Designing an Antibody Against a Cysteine Loop

A lone cysteine, held between two glycines in a loop, is the most distinctive feature of today's site. It is the only cysteine in our target, a putative Se/S carrier protein-like domain-containing protein from Vagococcus. Here is the target chain.

Target sequence: MNEYYLLSFDSTHQAIKSETLLKGTDYTFRLIPTPGEITAGCGLTLKTEQDVHAIVDFLKERSITWHGLYQVISESGTKVYQEIK

The binder was an antibody Fv, a heavy-chain and a light-chain variable domain, and this was the first template.

Starting design: VH: EVQLVESGPALVKPTQTLTLTCSFSGFSLSTDVVIVSWIRQPPGKALEWLALILNYYDFDYITYSSSLKTRLTISKDTSKSQVVLTMTNMDPVDTATYYCARDILDTETSAGGFELWGRGTLVTVSS VL: QPVLTQPPSASGTPGQRVTISCSGSSSNRISSGVSWYQQVPGTAPKLLIYGNSIRPSGVPDRFSGSKSATSASLAISGLQSEDEADYYCAAEDSSLGDTRVFGGGTKLTVL

In silico complex, binder last:
Amino acid sequence: MNEYYLLSFDSTHQAIKSETLLKGTDYTFRLIPTPGEITAGCGLTLKTEQDVHAIVDFLKERSITWHGLYQVISESGTKVYQEIK
Amino acid sequence: EVQLVESGPALVKPTQTLTLTCSFSGFSLSTDVVIVSWIRQPPGKALEWLALILNYYDFDYITYSSSLKTRLTISKDTSKSQVVLTMTNMDPVDTATYYCARDILDTETSAGGFELWGRGTLVTVSS
Amino acid sequence: QPVLTQPPSASGTPGQRVTISCSGSSSNRISSGVSWYQQVPGTAPKLLIYGNSIRPSGVPDRFSGSKSATSASLAISGLQSEDEADYYCAAEDSSLGDTRVFGGGTKLTVL
């Protein structure tokens, strides 16, 4: 695995609600402790290896907001965190 | 029925460490995602939030009041359905009723609020 | 430190509408979710409103909440003698690692 996405939240409640909604779908994801390399308002961050834009669109339709969206790429054993739109 | 009950000493001497236990029923730390906070209220004064613990499947997330964080430790005992608060170096100004409370996890919103409170336990720190 | 400011007291007569304000030192934090609590002396607080305006099950609809950019309001219509209590607002502060803050409280007297 050399690429995955992170979605950070402003509150724990936003993160937990996102999980509850996504568990009703076939999307693959998990909540993880927020990495120190990204910005967030809480200690929970969504991680996924699948197309993150599908997850973001699903959450937007349900009025969920988030803090930031990141792509994580492994290059020569070094992780690069890039904020995306 | 869902309940939270605080327990601990009614009287503590200055400099001692306070240990409070929040026991709950009607939900389980082994299966449920829950957020539990400790809040205190000195007699005749306002509510003051102290700490929370999020019981999340694979890990816990803990946050403390910034002004008290060096004195506070929150932990859990999953098998006993308990959350424990420890507060070091007690002083007479720490005399208060101490509450534990469960935060709401509403699937219709991403908003929080203390939906369920224990009845509180008065802790007096002697002078 | 985040501060939520409430008037220290409010009053009204039975049947009136009373409002209690809650204002923060940072508008971003107060707008992310204000909750309101009623505390009858000698008892634990009870949740009245969360998410600025949502009533949990069992709270009468004469209690309502609203917000603007920098403040929130609790309104009590059809004031009753039983409404005499202390009222607190609270908010989450995402800039401080998901901490909580309470307002100083408002003592409501029913005349």

Residues are numbered sequentially along each chain. The structures and the outcomes are all computed; nothing here has been tested at the bench.

The cysteine is C42, flanked by G41 and G43. Beside it lie a helix starting near T12 and H13 and a greasy strand patch of L31, I32, P33 and L44. In the starting model, light-chain D98 hydrogen-bonded to T12 and packed on C42. Heavy-chain F59 lay on the greasy patch, heavy-chain Y56 met E19, and the heavy chain's third loop, CDR-H3, ran along the helix.

1. The first design made three swaps: heavy-chain E108Q and S110D, in CDR-H3, and light-chain R100D, in CDR-L3. As a result of these swaps, affinity was predicted to hold, and the template stayed as it was. Q108 kept the backbone hydrogen bond to K17 that E108 had made. S110 had packed on H13 and Q14; D110 packed on Q14 and K17. R100 had only grazed H13, and D100 found no steady contact. A bond made by the backbone depends little on the side chain, which may be why E108Q mattered so little.

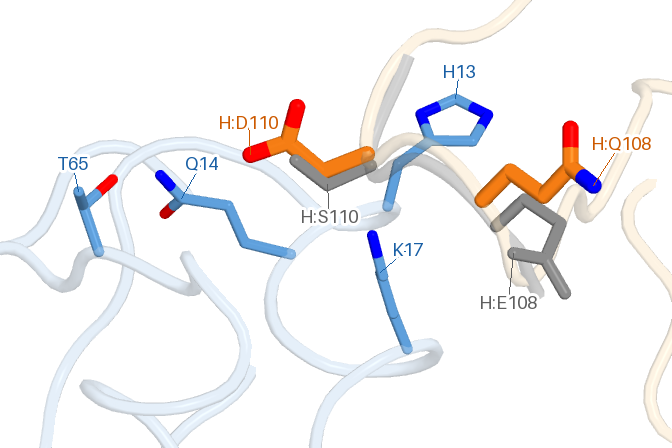
Heavy-chain S110D and E108Q in close-up, old side chains gray, new ones orange, and target residues H13, Q14, K17 and T65 blue. Here and below, any dashes link polar atoms that lie close in one sampled model; the text goes by what most predictions agree on, which may be fewer bonds.

2. Next came heavy-chain L54A, in CDR-H2, with heavy-chain D103Y and I104K, in CDR-H3. In the presence of this trio, predicted binding to the target appeared diminished, and the template stood. L54 had packed on T12 and L44, D103 had hydrogen-bonded to H13, and I104 had bonded to H13 through its backbone. The new model was too uncertain to show what replaced those contacts. Alanine offers much less greasy surface than leucine, which may have contributed, but the three swaps cannot be separated.

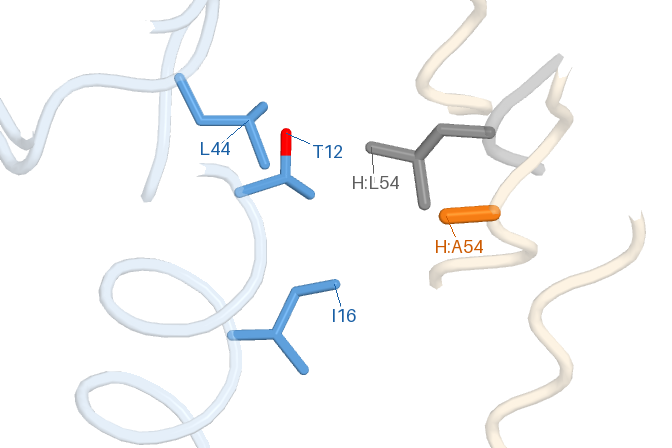
Heavy-chain L54A in close-up, with target residues T12, I16 and L44.

3. This design had one swap, heavy-chain S110G, in CDR-H3. Carrying S110G, the complex with the target was predicted to be more stable than the template, so G110 was carried forward. The contacts do not explain it. Serine had packed on H13 and Q14, while glycine merely brushed H13, Q14 and K17, and heavy-chain Y56 lost its packing on I16. Perhaps the loop simply sits better there with no side chain to accommodate.

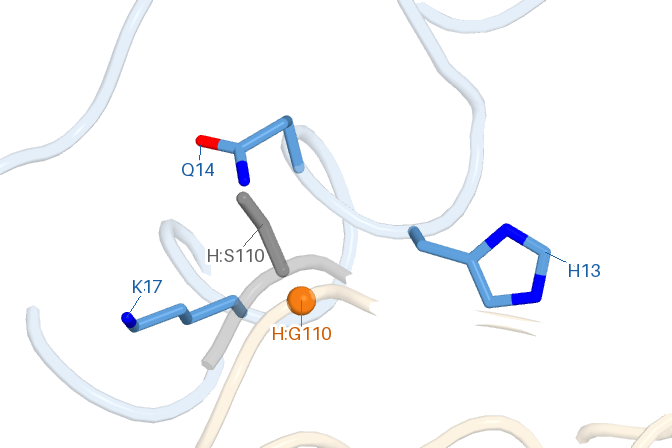
Heavy-chain S110G in close-up, with target residues H13, Q14 and K17.

4. Heavy-chain D103L, in CDR-H3, was paired with light-chain S31D, in CDR-L1. The double variant's affinity for the target was estimated to be lower than that of the template, which stayed in place. D103 had hydrogen-bonded to H13, and S31 had packed on D10 and hydrogen-bonded to its backbone. No reliable contacts could be read for the replacements. Leucine's side chain cannot form a hydrogen bond like the one D103 made, a likely part of the loss, though neither swap was tested alone.

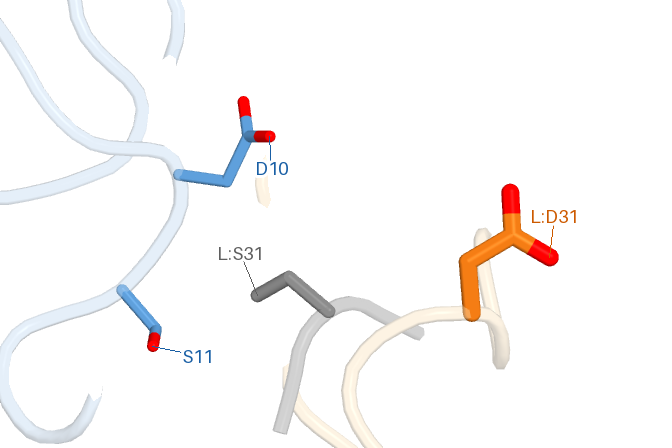
Light-chain S31D in close-up, the variant laid onto the earlier design's pose, with target residues D10 and S11.

5. Then heavy-chain G110T, in CDR-H3, joined light-chain S31R, in CDR-L1. Judged against the template, this variant's predicted hold on the target was looser, and neither swap was kept. On paper the contacts looked richer: T110 packed on Q14, R31 formed a salt bridge with D10, and heavy-chain Y56 regained its packing on I16. The extra contacts evidently did not pay. Threonine's added bulk may have been unwelcome, but the pairing leaves that open.

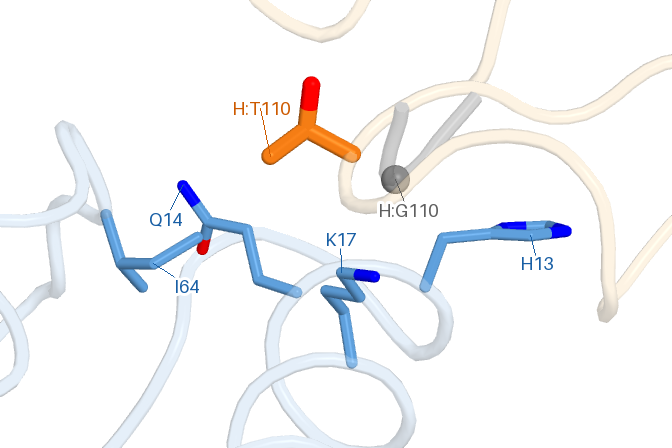
Heavy-chain G110T in close-up, with target residues H13, Q14, K17 and I64.

6. Two heavy-chain swaps followed, Y56M in CDR-H2 and G112F in CDR-H3. As a result of this pair, predicted affinity decreased sharply, and the template was unchanged. Y56 had packed on E19 and L31 and hydrogen-bonded to E19, while G112 had only skimmed H13. The new side chains could not be placed with confidence. Methionine lacks tyrosine's hydroxyl, so it is poorly equipped to replace the bond to E19; how much the bulky F112 added is unknown.

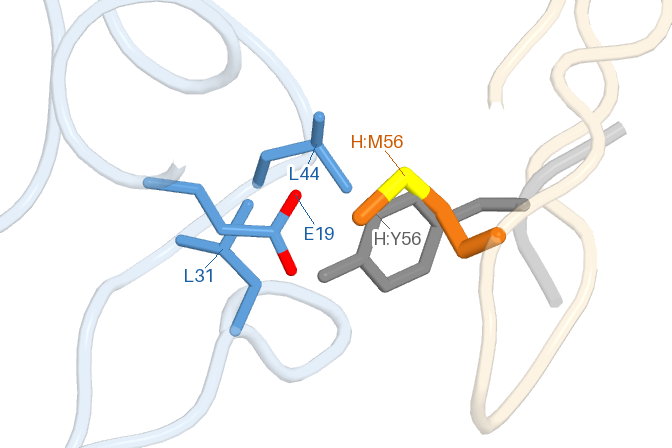
Heavy-chain Y56M in close-up, with target residues E19, L31 and L44.

7. Light-chain D98W, in CDR-L3, was tried alone, right beside the cysteine. In the presence of D98W, predicted binding to the target appeared diminished, so D98 remained. The aspartate had hydrogen-bonded to T12 and packed on C42. Tryptophan packed on both residues but lost the hydrogen bond, and heavy-chain Y56 picked up packing on L44. The likeliest reading is that a small, charged, polar group suits this spot better than a large aromatic one.

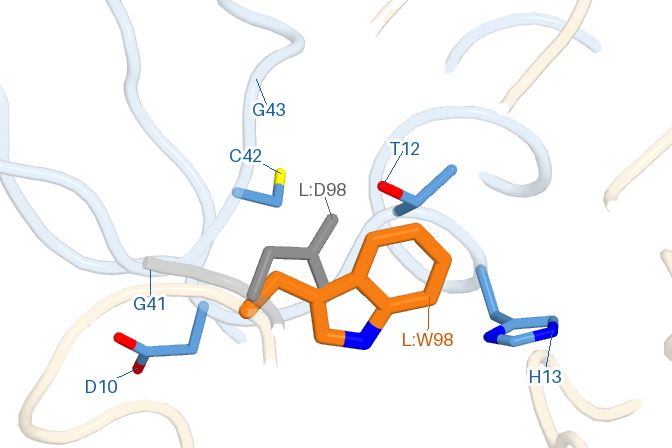
Light-chain D98W in close-up, with target residues D10, T12, H13, G41, C42 and G43.

8. Three swaps came together here: heavy-chain D103Q and T109Y, in CDR-H3, and light-chain S31L, in CDR-L1. Carrying them, the complex was predicted to be less stable than the template, which stayed put. The template's D103 bond to H13 and S31 contacts with D10 were both at stake, while T109 had only touched Q14 and K17 lightly. The variant's own contacts were too uncertain to read. Leucine cannot replace serine's side-chain hydrogen bond, one possible cost among three.

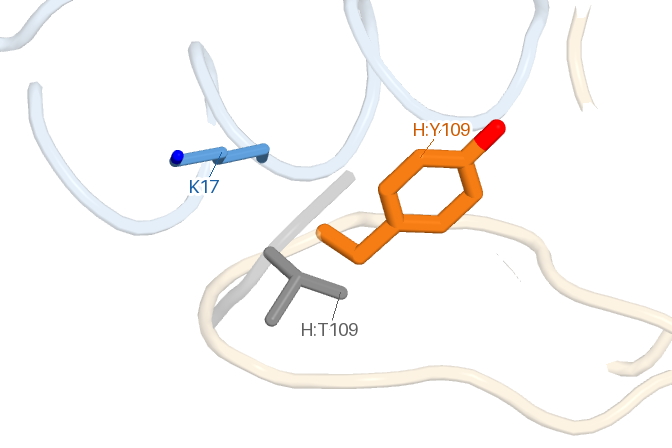
Heavy-chain T109Y in close-up, the variant laid onto the earlier design's pose, with target residue K17.

9. Heavy-chain G110N, in CDR-H3, was a lone swap. The G110N variant's affinity for the target was estimated to be lower than that of the template, and glycine stayed. N110 packed on Q14 and K17, where G110 had only brushed the helix. Heavy-chain Y56 gained packing on I16, and light-chain D98 gained a hydrogen bond to the backbone of T12. So the contacts grew while the prediction fell. That again hints that a side chain at 110 costs more than its contacts return.

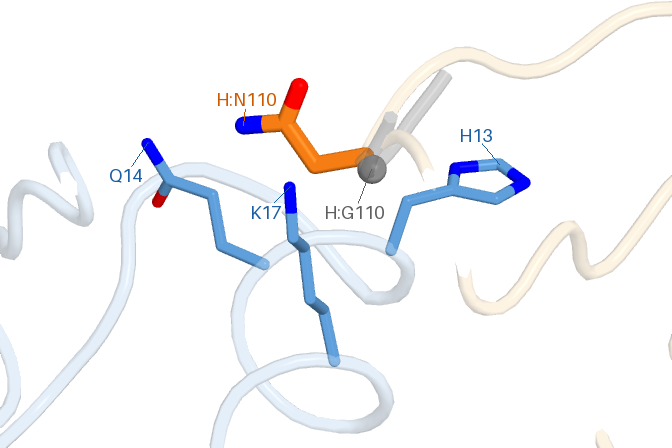
Heavy-chain G110N in close-up, with target residues H13, Q14 and K17.

10. Another heavy-chain trio: Y56L in CDR-H2, with L105S and E108W in CDR-H3. Judged against the template, the variant's predicted hold on the target was looser, and nothing was carried forward. Y56 had packed on E19 and L31 and bonded to E19, L105 had packed on H13 and I16, and E108 had bonded to K17 through its backbone. No dependable contacts emerged for the replacements. Leucine, like methionine, has no hydroxyl to offer E19, though the blame cannot be divided.

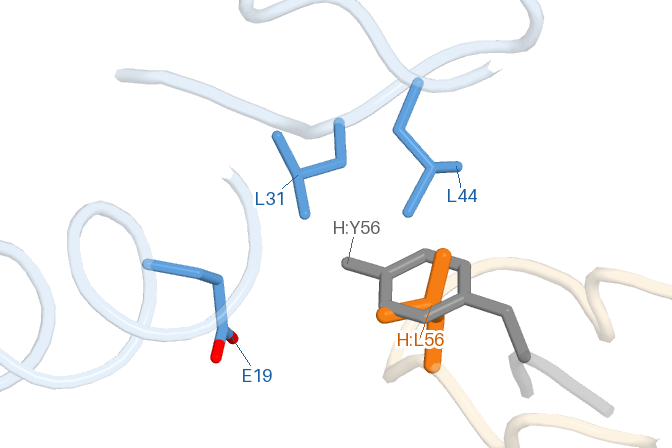
Heavy-chain Y56L in close-up, with target residues E19, L31 and L44.

11. Heavy-chain L105R, in CDR-H3, was combined with light-chain S32H, in CDR-L1. As a result of the two swaps, affinity was predicted to increase, and both entered the template. R105 gave up leucine's packing on H13 and I16 and found no steady partner. H32, by contrast, packed on S11, which S32 had barely reached. Heavy-chain G110 gained a backbone hydrogen bond to Q14, and light-chain E92 one to S11. Histidine's larger ring may explain its better reach, but the gain belongs to the pair.

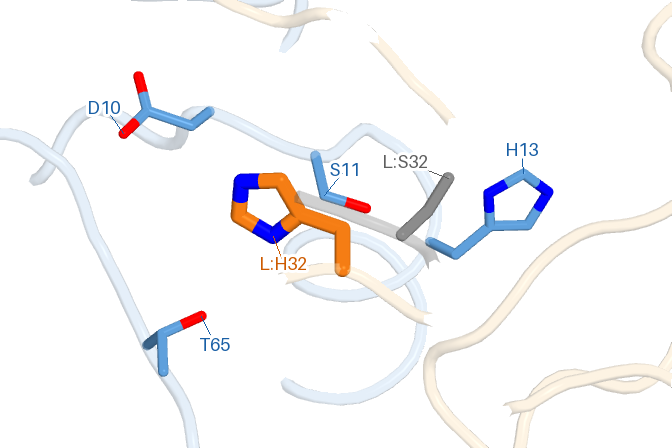
Light-chain S32H in close-up, with target residues D10, S11, H13 and T65.

12. Neighbouring CDR-H3 positions changed next, with heavy-chain T109E and G110Q. In the presence of both, predicted binding to the target appeared greatly diminished, and the template was retained. Q110 packed on K17, but the backbone bond from position 110 to Q14 was gone, and E109 held nothing steadily. Elsewhere, Y56 traded its bond to E19 for one to the backbone of L31, E92 traded S11 for T12, light-chain S94 lost its packing on D10, and heavy-chain Y61 gained packing on L44. Glutamine's bulk fits the earlier pattern at 110, though E109 may share the cost.

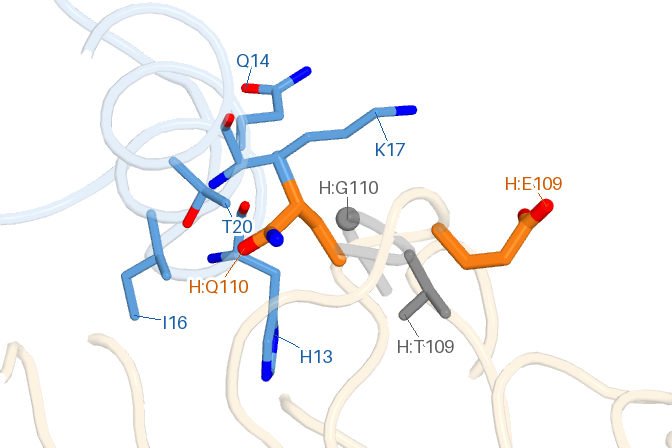
Heavy-chain G110Q and T109E in close-up, with target residues H13, Q14, I16, K17 and T20.

13. Here were three heavy-chain swaps: Y57E and Y61L, in CDR-H2, and A111V, in CDR-H3. Carrying them, the complex with the target was predicted to be more stable than the template, and all three were kept. L61 packed on G43 and L44, where Y61 had packed on G43 alone; a greasy side chain meeting L44 makes chemical sense. E57, however, sat near the like-charged E19, which does not look helpful, and V111 grazed H13 just as A111 had. The trio shares the credit.

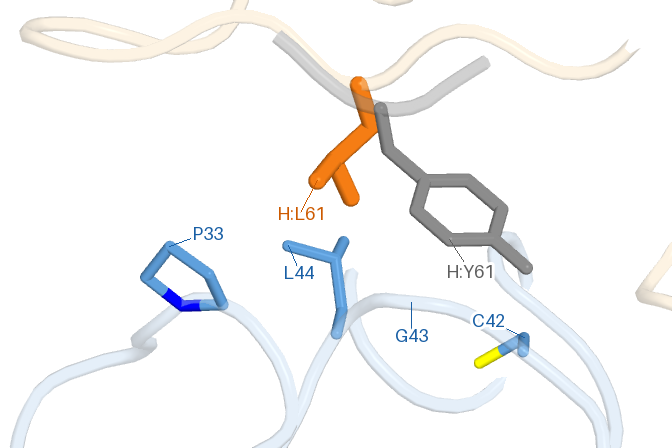
Heavy-chain Y61L in close-up, with target residues P33, C42, G43 and L44.

14. Heavy-chain L61Y, in CDR-H2, put the tyrosine back by itself. The L61Y variant's affinity for the target was estimated to be far lower than that of the template, so L61 stayed. Y61 packed on C42 and G43 and even hydrogen-bonded to the backbone of G43, but lost L44, and heavy-chain F59 lost its packing on L31. Greasy contact probably counted for more here than the new polar bond. In this template, at least, leucine at 61 mattered on its own.

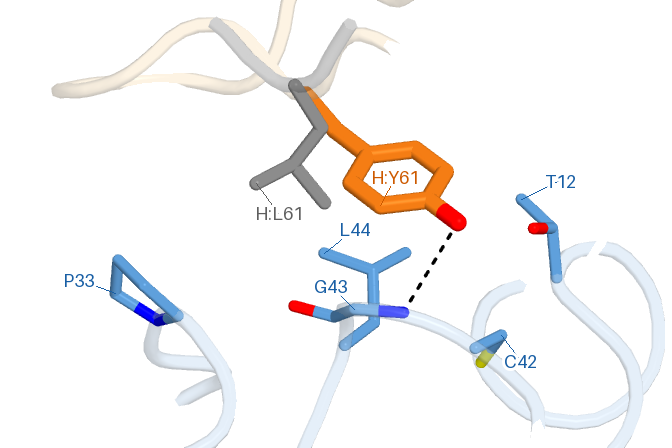
Heavy-chain L61Y in close-up, with target residues T12, P33, C42, G43 and L44.

15. The last design joined heavy-chain Y56H and L61Y, in CDR-H2, with light-chain G97P, in CDR-L3. Judged against the template, its predicted hold on the target was far looser, and the template stood. H56 kept tyrosine's contacts with E19 and L31, Y61 packed on G43 and L44, and P97 packed on G41. Heavy-chain V33 gained packing on I16, and D98 a bond to the backbone of G43. But E92 lost its bonds to S11 and H13, and S94 its packing on D10. L61Y had been costly alone, so it probably contributed here too.

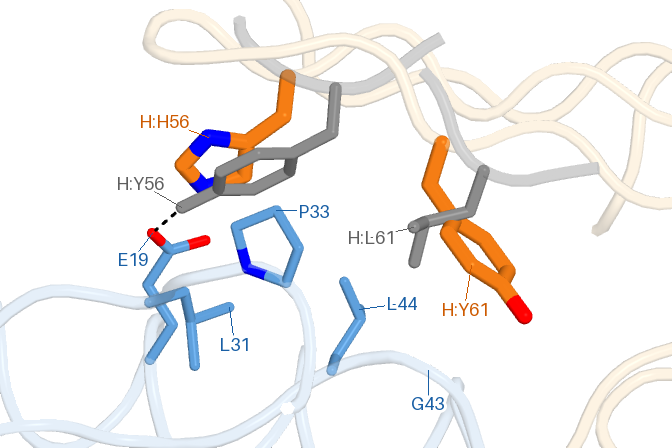
Heavy-chain Y56H and L61Y in close-up, with target residues E19, L31, P33, G43 and L44.

The best design overall was therefore the one from the thirteenth round, predicted to bind far better than the start. It carried heavy-chain Y57E, Y61L, L105R, S110G and A111V, and light-chain S32H.

Final design: VH: EVQLVESGPALVKPTQTLTLTCSFSGFSLSTDVVIVSWIRQPPGKALEWLALILNYEDFDLITYSSSLKTRLTISKDTSKSQVVLTMTNMDPVDTATYYCARDIRDTETGVGGFELWGRGTLVTVSS VL: QPVLTQPPSASGTPGQRVTISCSGSSSNRISHGVSWYQQVPGTAPKLLIYGNSIRPSGVPDRFSGSKSATSASLAISGLQSEDEADYYCAAEDSSLGDTRVFGGGTKLTVL

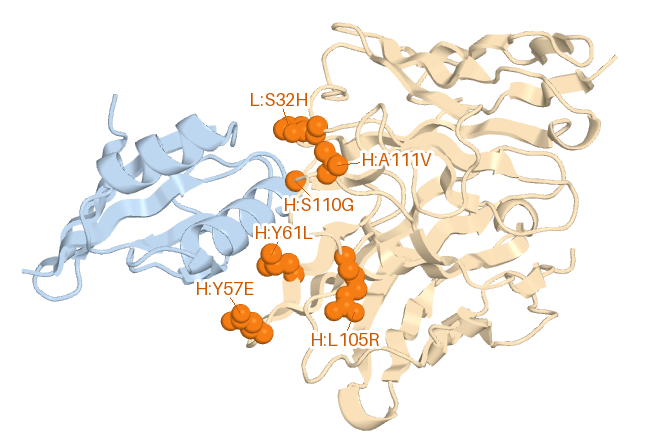
The whole final complex, target pale blue and binder pale orange, with the side chains that differ from the start as orange spheres.

So what does this target want from a binder? The predictions favor greasy side chains over the strand patch. Leucine at heavy-chain 61 has the clearest support, and tyrosine there is best avoided. F59, never varied, covered the same patch, and L54 probably belongs with it. Heavy-chain 56 seems to want tyrosine, facing E19 and L31; methionine, leucine and histidine all came out behind, though always in company.

Along the helix, the predictions favor glycine at heavy-chain 110. Asparagine lost ground alone, and threonine and glutamine did so alongside other swaps, despite added packing. Aspartate at 103, bonded to H13, looks worth keeping, since tyrosine, leucine and glutamine all fell short in combinations.

Near the cysteine, light-chain 98 favors aspartate, and tryptophan is one to avoid. Serine at light-chain 31 also looks worth keeping, with softer evidence, because its replacements never travelled alone. Histidine at 32 and arginine at heavy-chain 105 rose together, as did E57, L61 and V111, so only L61 has separate support. The broader lesson is that more contacts did not reliably mean a better prediction: what counted was the right size and polarity in each place.